The target is a protein containing an EF-Tu-like domain, named for a translation elongation factor. Its site consists mainly of strands and adjoining loops, and the binder is a nanobody.

Target sequence: MEEGKLIGKVTHYFGKIGVAVIQLEDTLKVGDTIRIVGGQTDFTQTIESMEIEHKKVQEAKAGESVGVKVIQKVREGYKVYKL

Starting nanobody: QVQLVESGGGLVQAGGSLRLSCAASGSISSFDSMGWYRQAPGKQREVVATSRSGRSPNYADSVKGRFTISRDNDKNTVDLQMNNLKPEDTADYYCRALRTPSEKWFRLYWGQGTQVTVSS

Numbering runs sequentially along each chain, not by an antibody scheme. All structures and binding changes here are computed, not measured in the lab. Each candidate mutates the incumbent, the best design so far, and is compared with it.

## Candidate 1

Is K104Y/F106Y likely to make the binder stickier toward the target? No, likely far less sticky. In the incumbent, these CDR3 residues form backbone hydrogen bonds with target Leu6 and Gly4, and Phe106 also packs against target Gly4, Arg35, Tyr81 and Leu83. An added hydroxyl might fit poorly there, but no reliable pose emerges, and neither mutation is isolated.

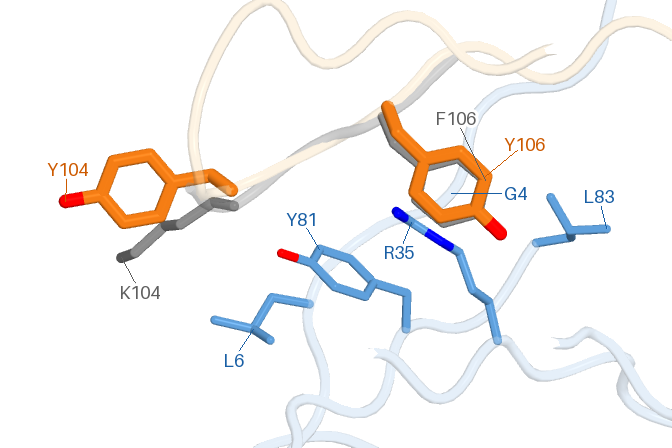
K104Y/F106Y near target Gly4, Leu6, Arg35 and Tyr81, with old side chains gray, new ones orange and target residues blue. Here and below, any dashes link polar atoms that lie close in one sampled model; the description keeps to bonds found in a majority of the models.

## Candidate 2

What happens to binding in the T100L variant? It likely goes down. Thr100 in CDR3 only grazes target Arg35, and the leucine variant cannot be placed confidently. So faint a contact does not explain the loss.

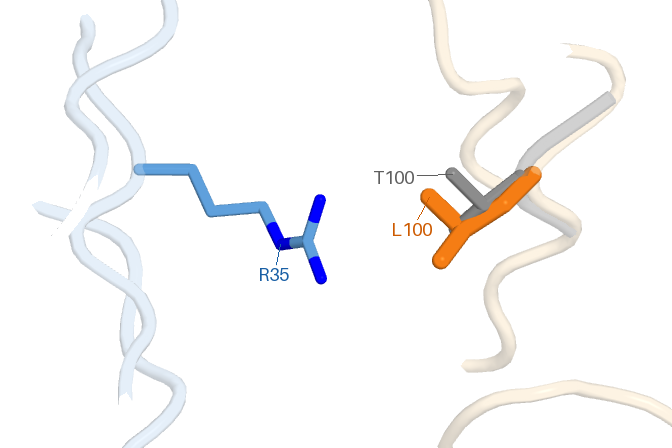
T100L beside target Arg35.

## Candidate 3

Does L98I/K104Y give better affinity than the incumbent has? Yes, predicted affinity improves, making this the new incumbent. Ile98 in CDR3 rests against target Arg35, as leucine did. Tyr104 keeps the backbone bond to target Leu6 and adds packing against it, which may help, though the credit cannot be divided. Tyrosine's acceptance here points to F106Y as the likelier problem in candidate 1.

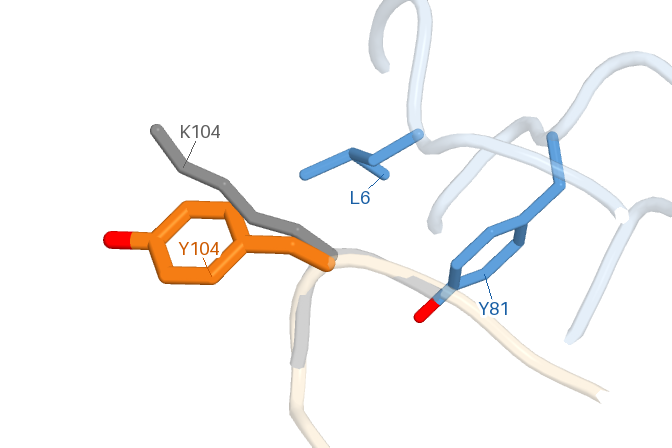
K104Y with target Leu6 and Tyr81.

## Candidate 4

Does T50I/R55Y impair binding? No, predicted binding is about the same, and the incumbent stays. In CDR2, Tyr55 lies against target Gly39 and Gln40 as arginine did, while position 50 remains peripheral. Binder Arg52 loses packing on target Gln40 and Asp42, and binder Val47 on target Phe43, at no evident net cost.

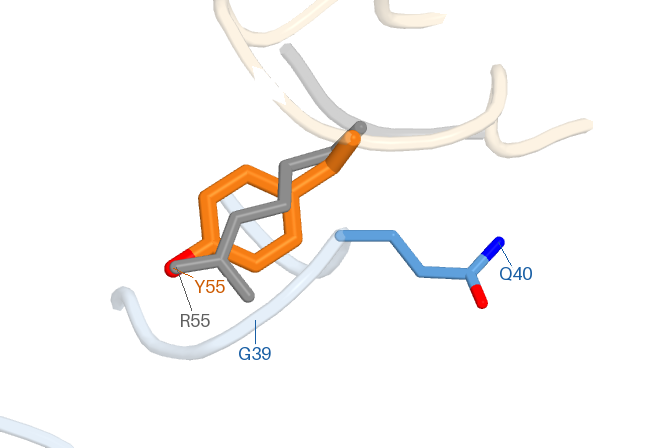
R55Y with target Gly39 and Gln40.

## Candidate 5

Is I98E/F106E an improvement over the incumbent? No, it is predicted to be a large step backward, with no dependable pose. Both original side chains pack against target Arg35. Glutamates might seem to complement that arginine, but burying charges in place of nonpolar groups probably costs more than it returns.

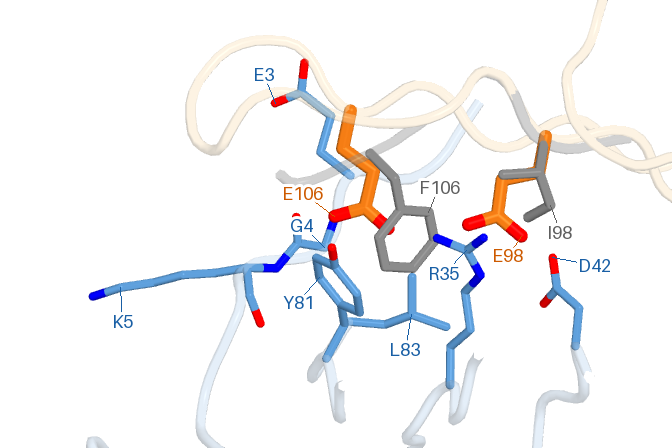
I98E/F106E laid onto the earlier pose, near target Gly4, Arg35, Asp42 and Tyr81.

## Candidate 6

Is Y104K/F106V likely to make the binder stickier? Yes, likely stickier, and both mutations carry forward. The restored Lys104 gives up packing on target Leu6, while Val106 still packs on target Gly4 and Tyr81 but leaves Arg35 and Leu83. Both backbone bonds survive. Binder Glu103 gains a salt bridge to target Lys79, and binder Arg96 loses a bond to the target Asp42 backbone. Valine favors extended strands and may suit this backbone pairing, though its effect is not isolated.

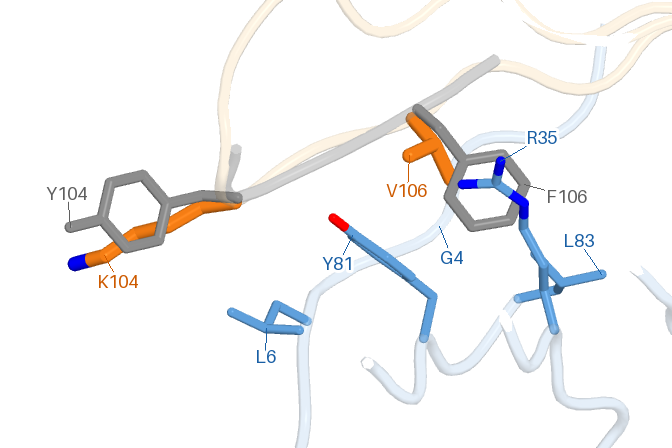
Y104K/F106V with target Gly4, Leu6, Arg35, Tyr81 and Leu83.

## Candidate 7

What happens to binding with R52H/S56H? It likely drops sharply, and no credible pose remains. Arg52 in CDR2 lies along target Val37, Gln40 and Asp42 and hydrogen-bonds to the Gly39 backbone, whereas Ser56 merely brushes target Gln40. The shorter histidine probably cannot match arginine's reach.

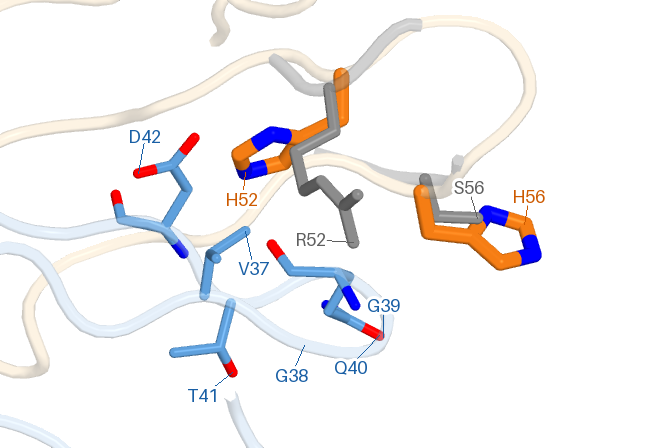
R52H/S56H laid onto the earlier pose, beside target Val37 through Asp42.

## Candidate 8

Does K104M/V106K give better affinity than the incumbent has? No, predicted affinity is much poorer, and the pose is uncertain. Methionine could in principle keep the backbone bond to target Leu6. Lys106 is more suspect, since it brings positive charge to a packed spot near target Arg35.

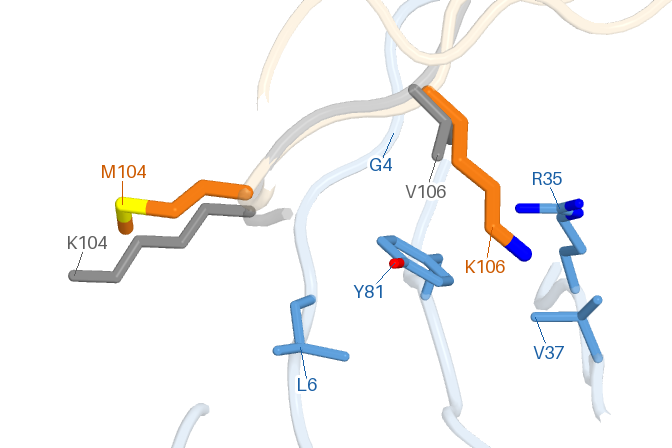
K104M/V106K laid onto the earlier pose, near target Gly4, Leu6, Arg35 and Tyr81.

## Candidate 9

Does T50A/R52F impair binding? Yes, severely in the prediction, which yields no trustworthy pose. In the current incumbent, Thr50 packs on target Asp42 and hydrogen-bonds to its backbone, while Arg52 bonds to target Gly39. Neither replacement has a side chain able to hydrogen-bond, so either could be responsible.

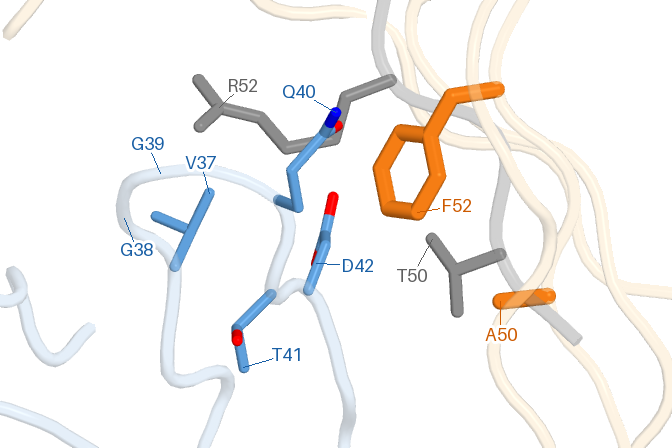
T50A/R52F beside target Val37 through Asp42.

## Candidate 10

Is R55L/L108F an improvement over the incumbent? No, it is a predicted step backward. Phe108 in CDR3 keeps the backbone bond to target Glu2 and packing on Leu83, and also reaches Arg35. Leu55, however, hardly meets target Gly39 and Gln40. Binder Arg52 loses packing on that glutamine, although binder Ser56 gains a backbone bond to it. Thinner coverage of this loop may outweigh the gains.

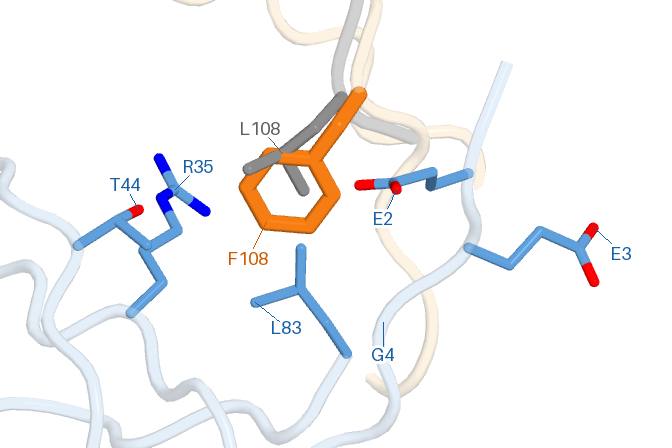
L108F with target Glu2, Arg35 and Leu83.

## Candidate 11

Is R52V/I98Y likely to make the binder stickier? No, likely much less sticky, with no convincing pose. Valine lacks the length and hydrogen-bond donors that Arg52 offers target Gly39, and Tyr98 may crowd target Arg35. Their effects cannot be separated.

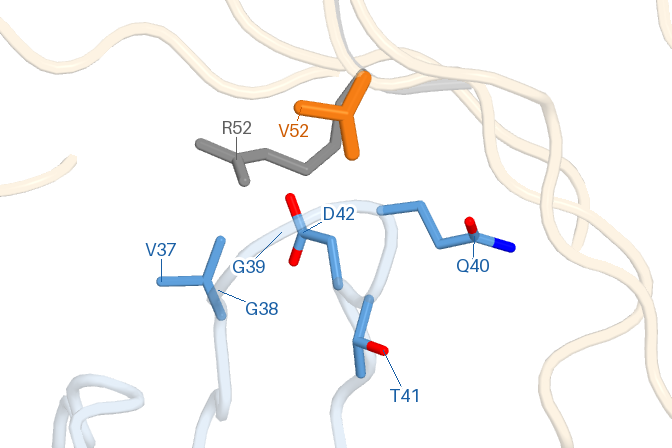
R52V beside target Val37 through Asp42.

## Candidate 12

What happens to binding in the I98A variant? It likely goes up, and this becomes the incumbent. Isoleucine pressed against target Arg35, whereas alanine only skims Arg35 and Asp42. Framework Gln44 gains a hydrogen bond to the target Thr46 backbone, though binder Arg96 now sits near the like-charged Arg35. Removing bulk may let the surfaces settle together better.

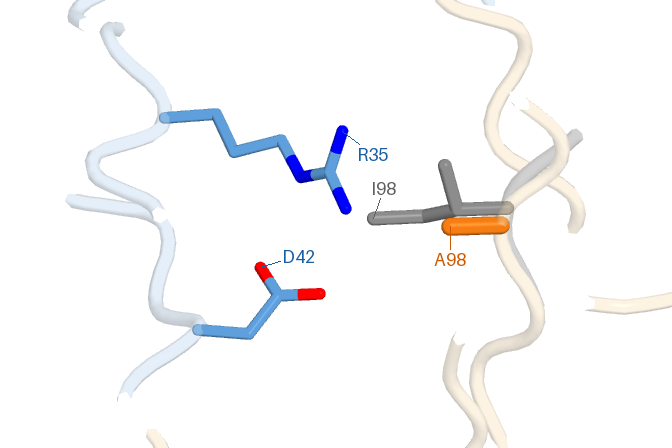
I98A with target Arg35 and Asp42.

## Candidate 13

Does R55G/N58Y give better affinity than the incumbent has? No, computed affinity is far poorer. Gly55 makes no lasting contact where arginine covered target Gly39 and Gln40. Tyr58, also in CDR2, packs on target Gln72 but loses asparagine's hydrogen bond to it and its packing on Gln40. Both mutations thus loosen the hold on that loop, a plausible cause.

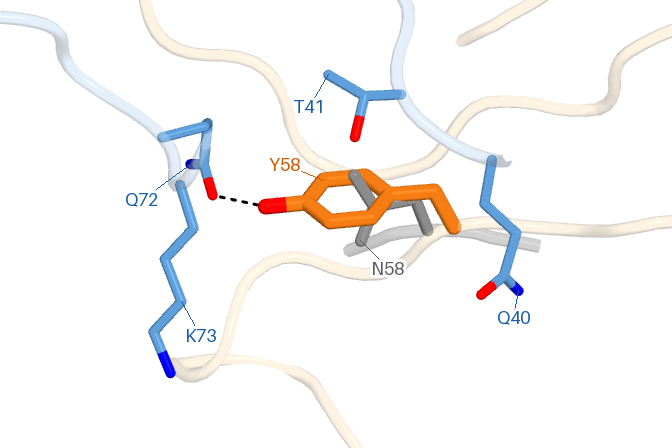
N58Y with target Gln40 and Gln72.

## Candidate 14

Does Y109L impair binding? Yes, predicted binding is weaker. Tyrosine and leucine both pack on target Met1 from this CDR3 position, so the contacts leave the loss unexplained. An aromatic face may simply suit methionine better.

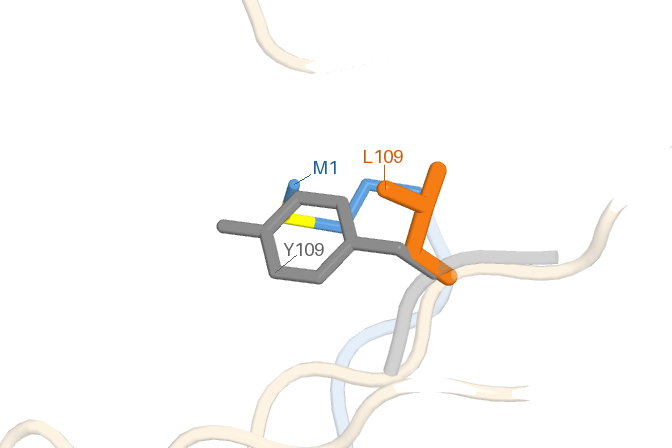
Y109L against target Met1.

## Candidate 15

Is R52K/V106N an improvement over the incumbent? No, it is modelled as a major step backward. Asn106 retains valine's contacts and adds hydrogen bonds to target Gly4 and Arg35. Lys52 keeps the bond to target Gly39 but loses packing on Val37 and Asp42. Binder Tyr37, Pro57 and Asn58 also lose their hydrogen bonds to target Thr44, Gln40 and Gln72, respectively. Local gains apparently cannot offset this wider loosening.

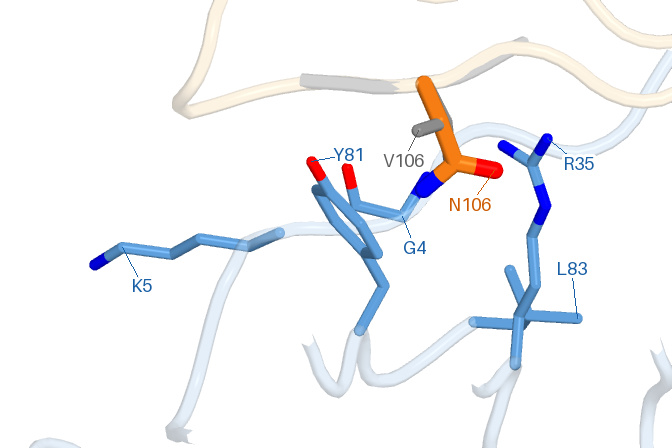
V106N with target Gly4, Arg35 and Tyr81.

## Candidate 16

Is L108K likely to make the binder stickier? No, likely far less sticky, and its placement is unresolved. Leu108 packs on target Leu83 while its backbone pairs with target Glu2. Lysine puts a charge into that nonpolar contact, near target Arg35, and probably unsettles the pairing.

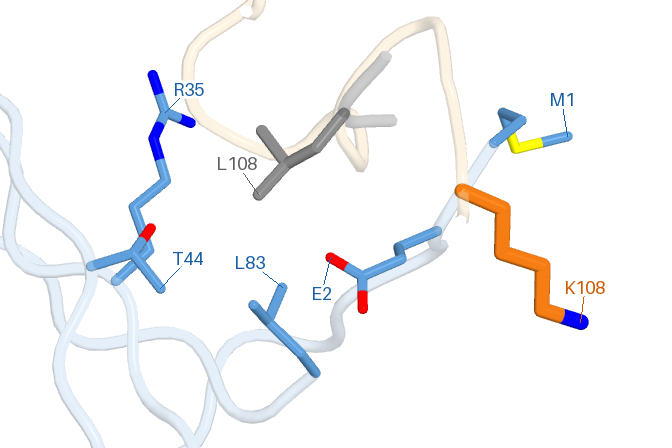
L108K laid onto the earlier pose, near target Glu2, Arg35 and Leu83.

## Candidate 17

What happens to binding with S33H/K104I? It likely falls steeply, leaving no reliable pose. Ser33 in CDR1 hydrogen-bonds to target Asp42, and histidine may be too bulky there. Lys104 binds target Leu6 through its backbone, but isoleucine's branching could also contribute.

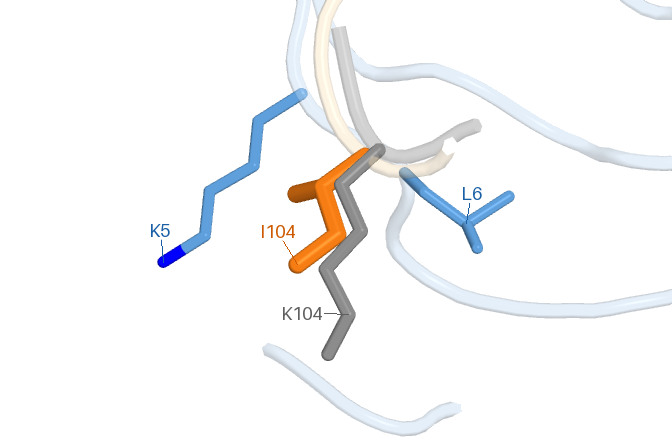
K104I with target Lys5 and Leu6.

## What the target wants

The best design is candidate 12, which differs from the start by L98A/F106V. It has a confidently modelled interface and is predicted to bind far better than the starting nanobody.

Final nanobody: QVQLVESGGGLVQAGGSLRLSCAASGSISSFDSMGWYRQAPGKQREVVATSRSGRSPNYADSVKGRFTISRDNDKNTVDLQMNNLKPEDTADYYCRAARTPSEKWVRLYWGQGTQVTVSS

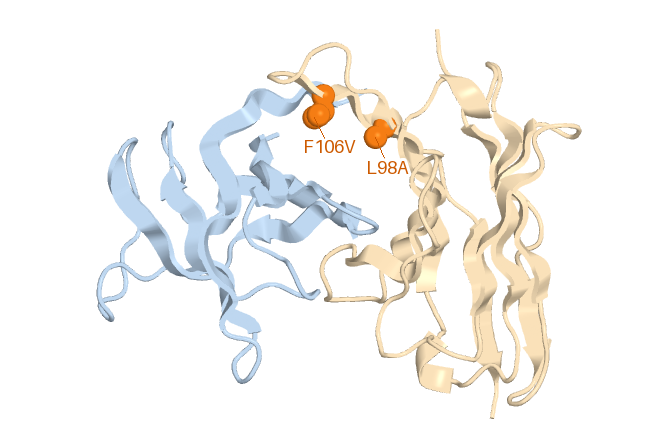
The final complex, with the target pale blue, the binder pale orange and side chains that differ from the start as orange spheres.

The predictions favor a CDR3 whose backbone at 104, 106 and 108 pairs with target Leu6, Gly4 and Glu2. On the binder, they favor lysine or tyrosine at 104, compact nonpolar valine at 106, leucine at 108, tyrosine at 109 and small alanine at 98. Flanking salt bridges join binder Glu103 to target Lys79 and binder Arg107 to target Glu3.

At the second patch, binder Ser33, Thr50, Arg52 and Arg96 surround target Asp42, while Arg55, Pro57 and Asn58 hold target Gln40. Arginine appears best at 52, and a large side chain such as arginine or tyrosine at 55. Framework Tyr37, Gln44, Val47 and Trp110 add further contacts.

The predictions disfavor lysine at 108 and leucine at 100 or 109. They also argue against replacing Arg52, shrinking position 55 or putting polar or charged groups at 106, though that evidence comes only from paired mutations.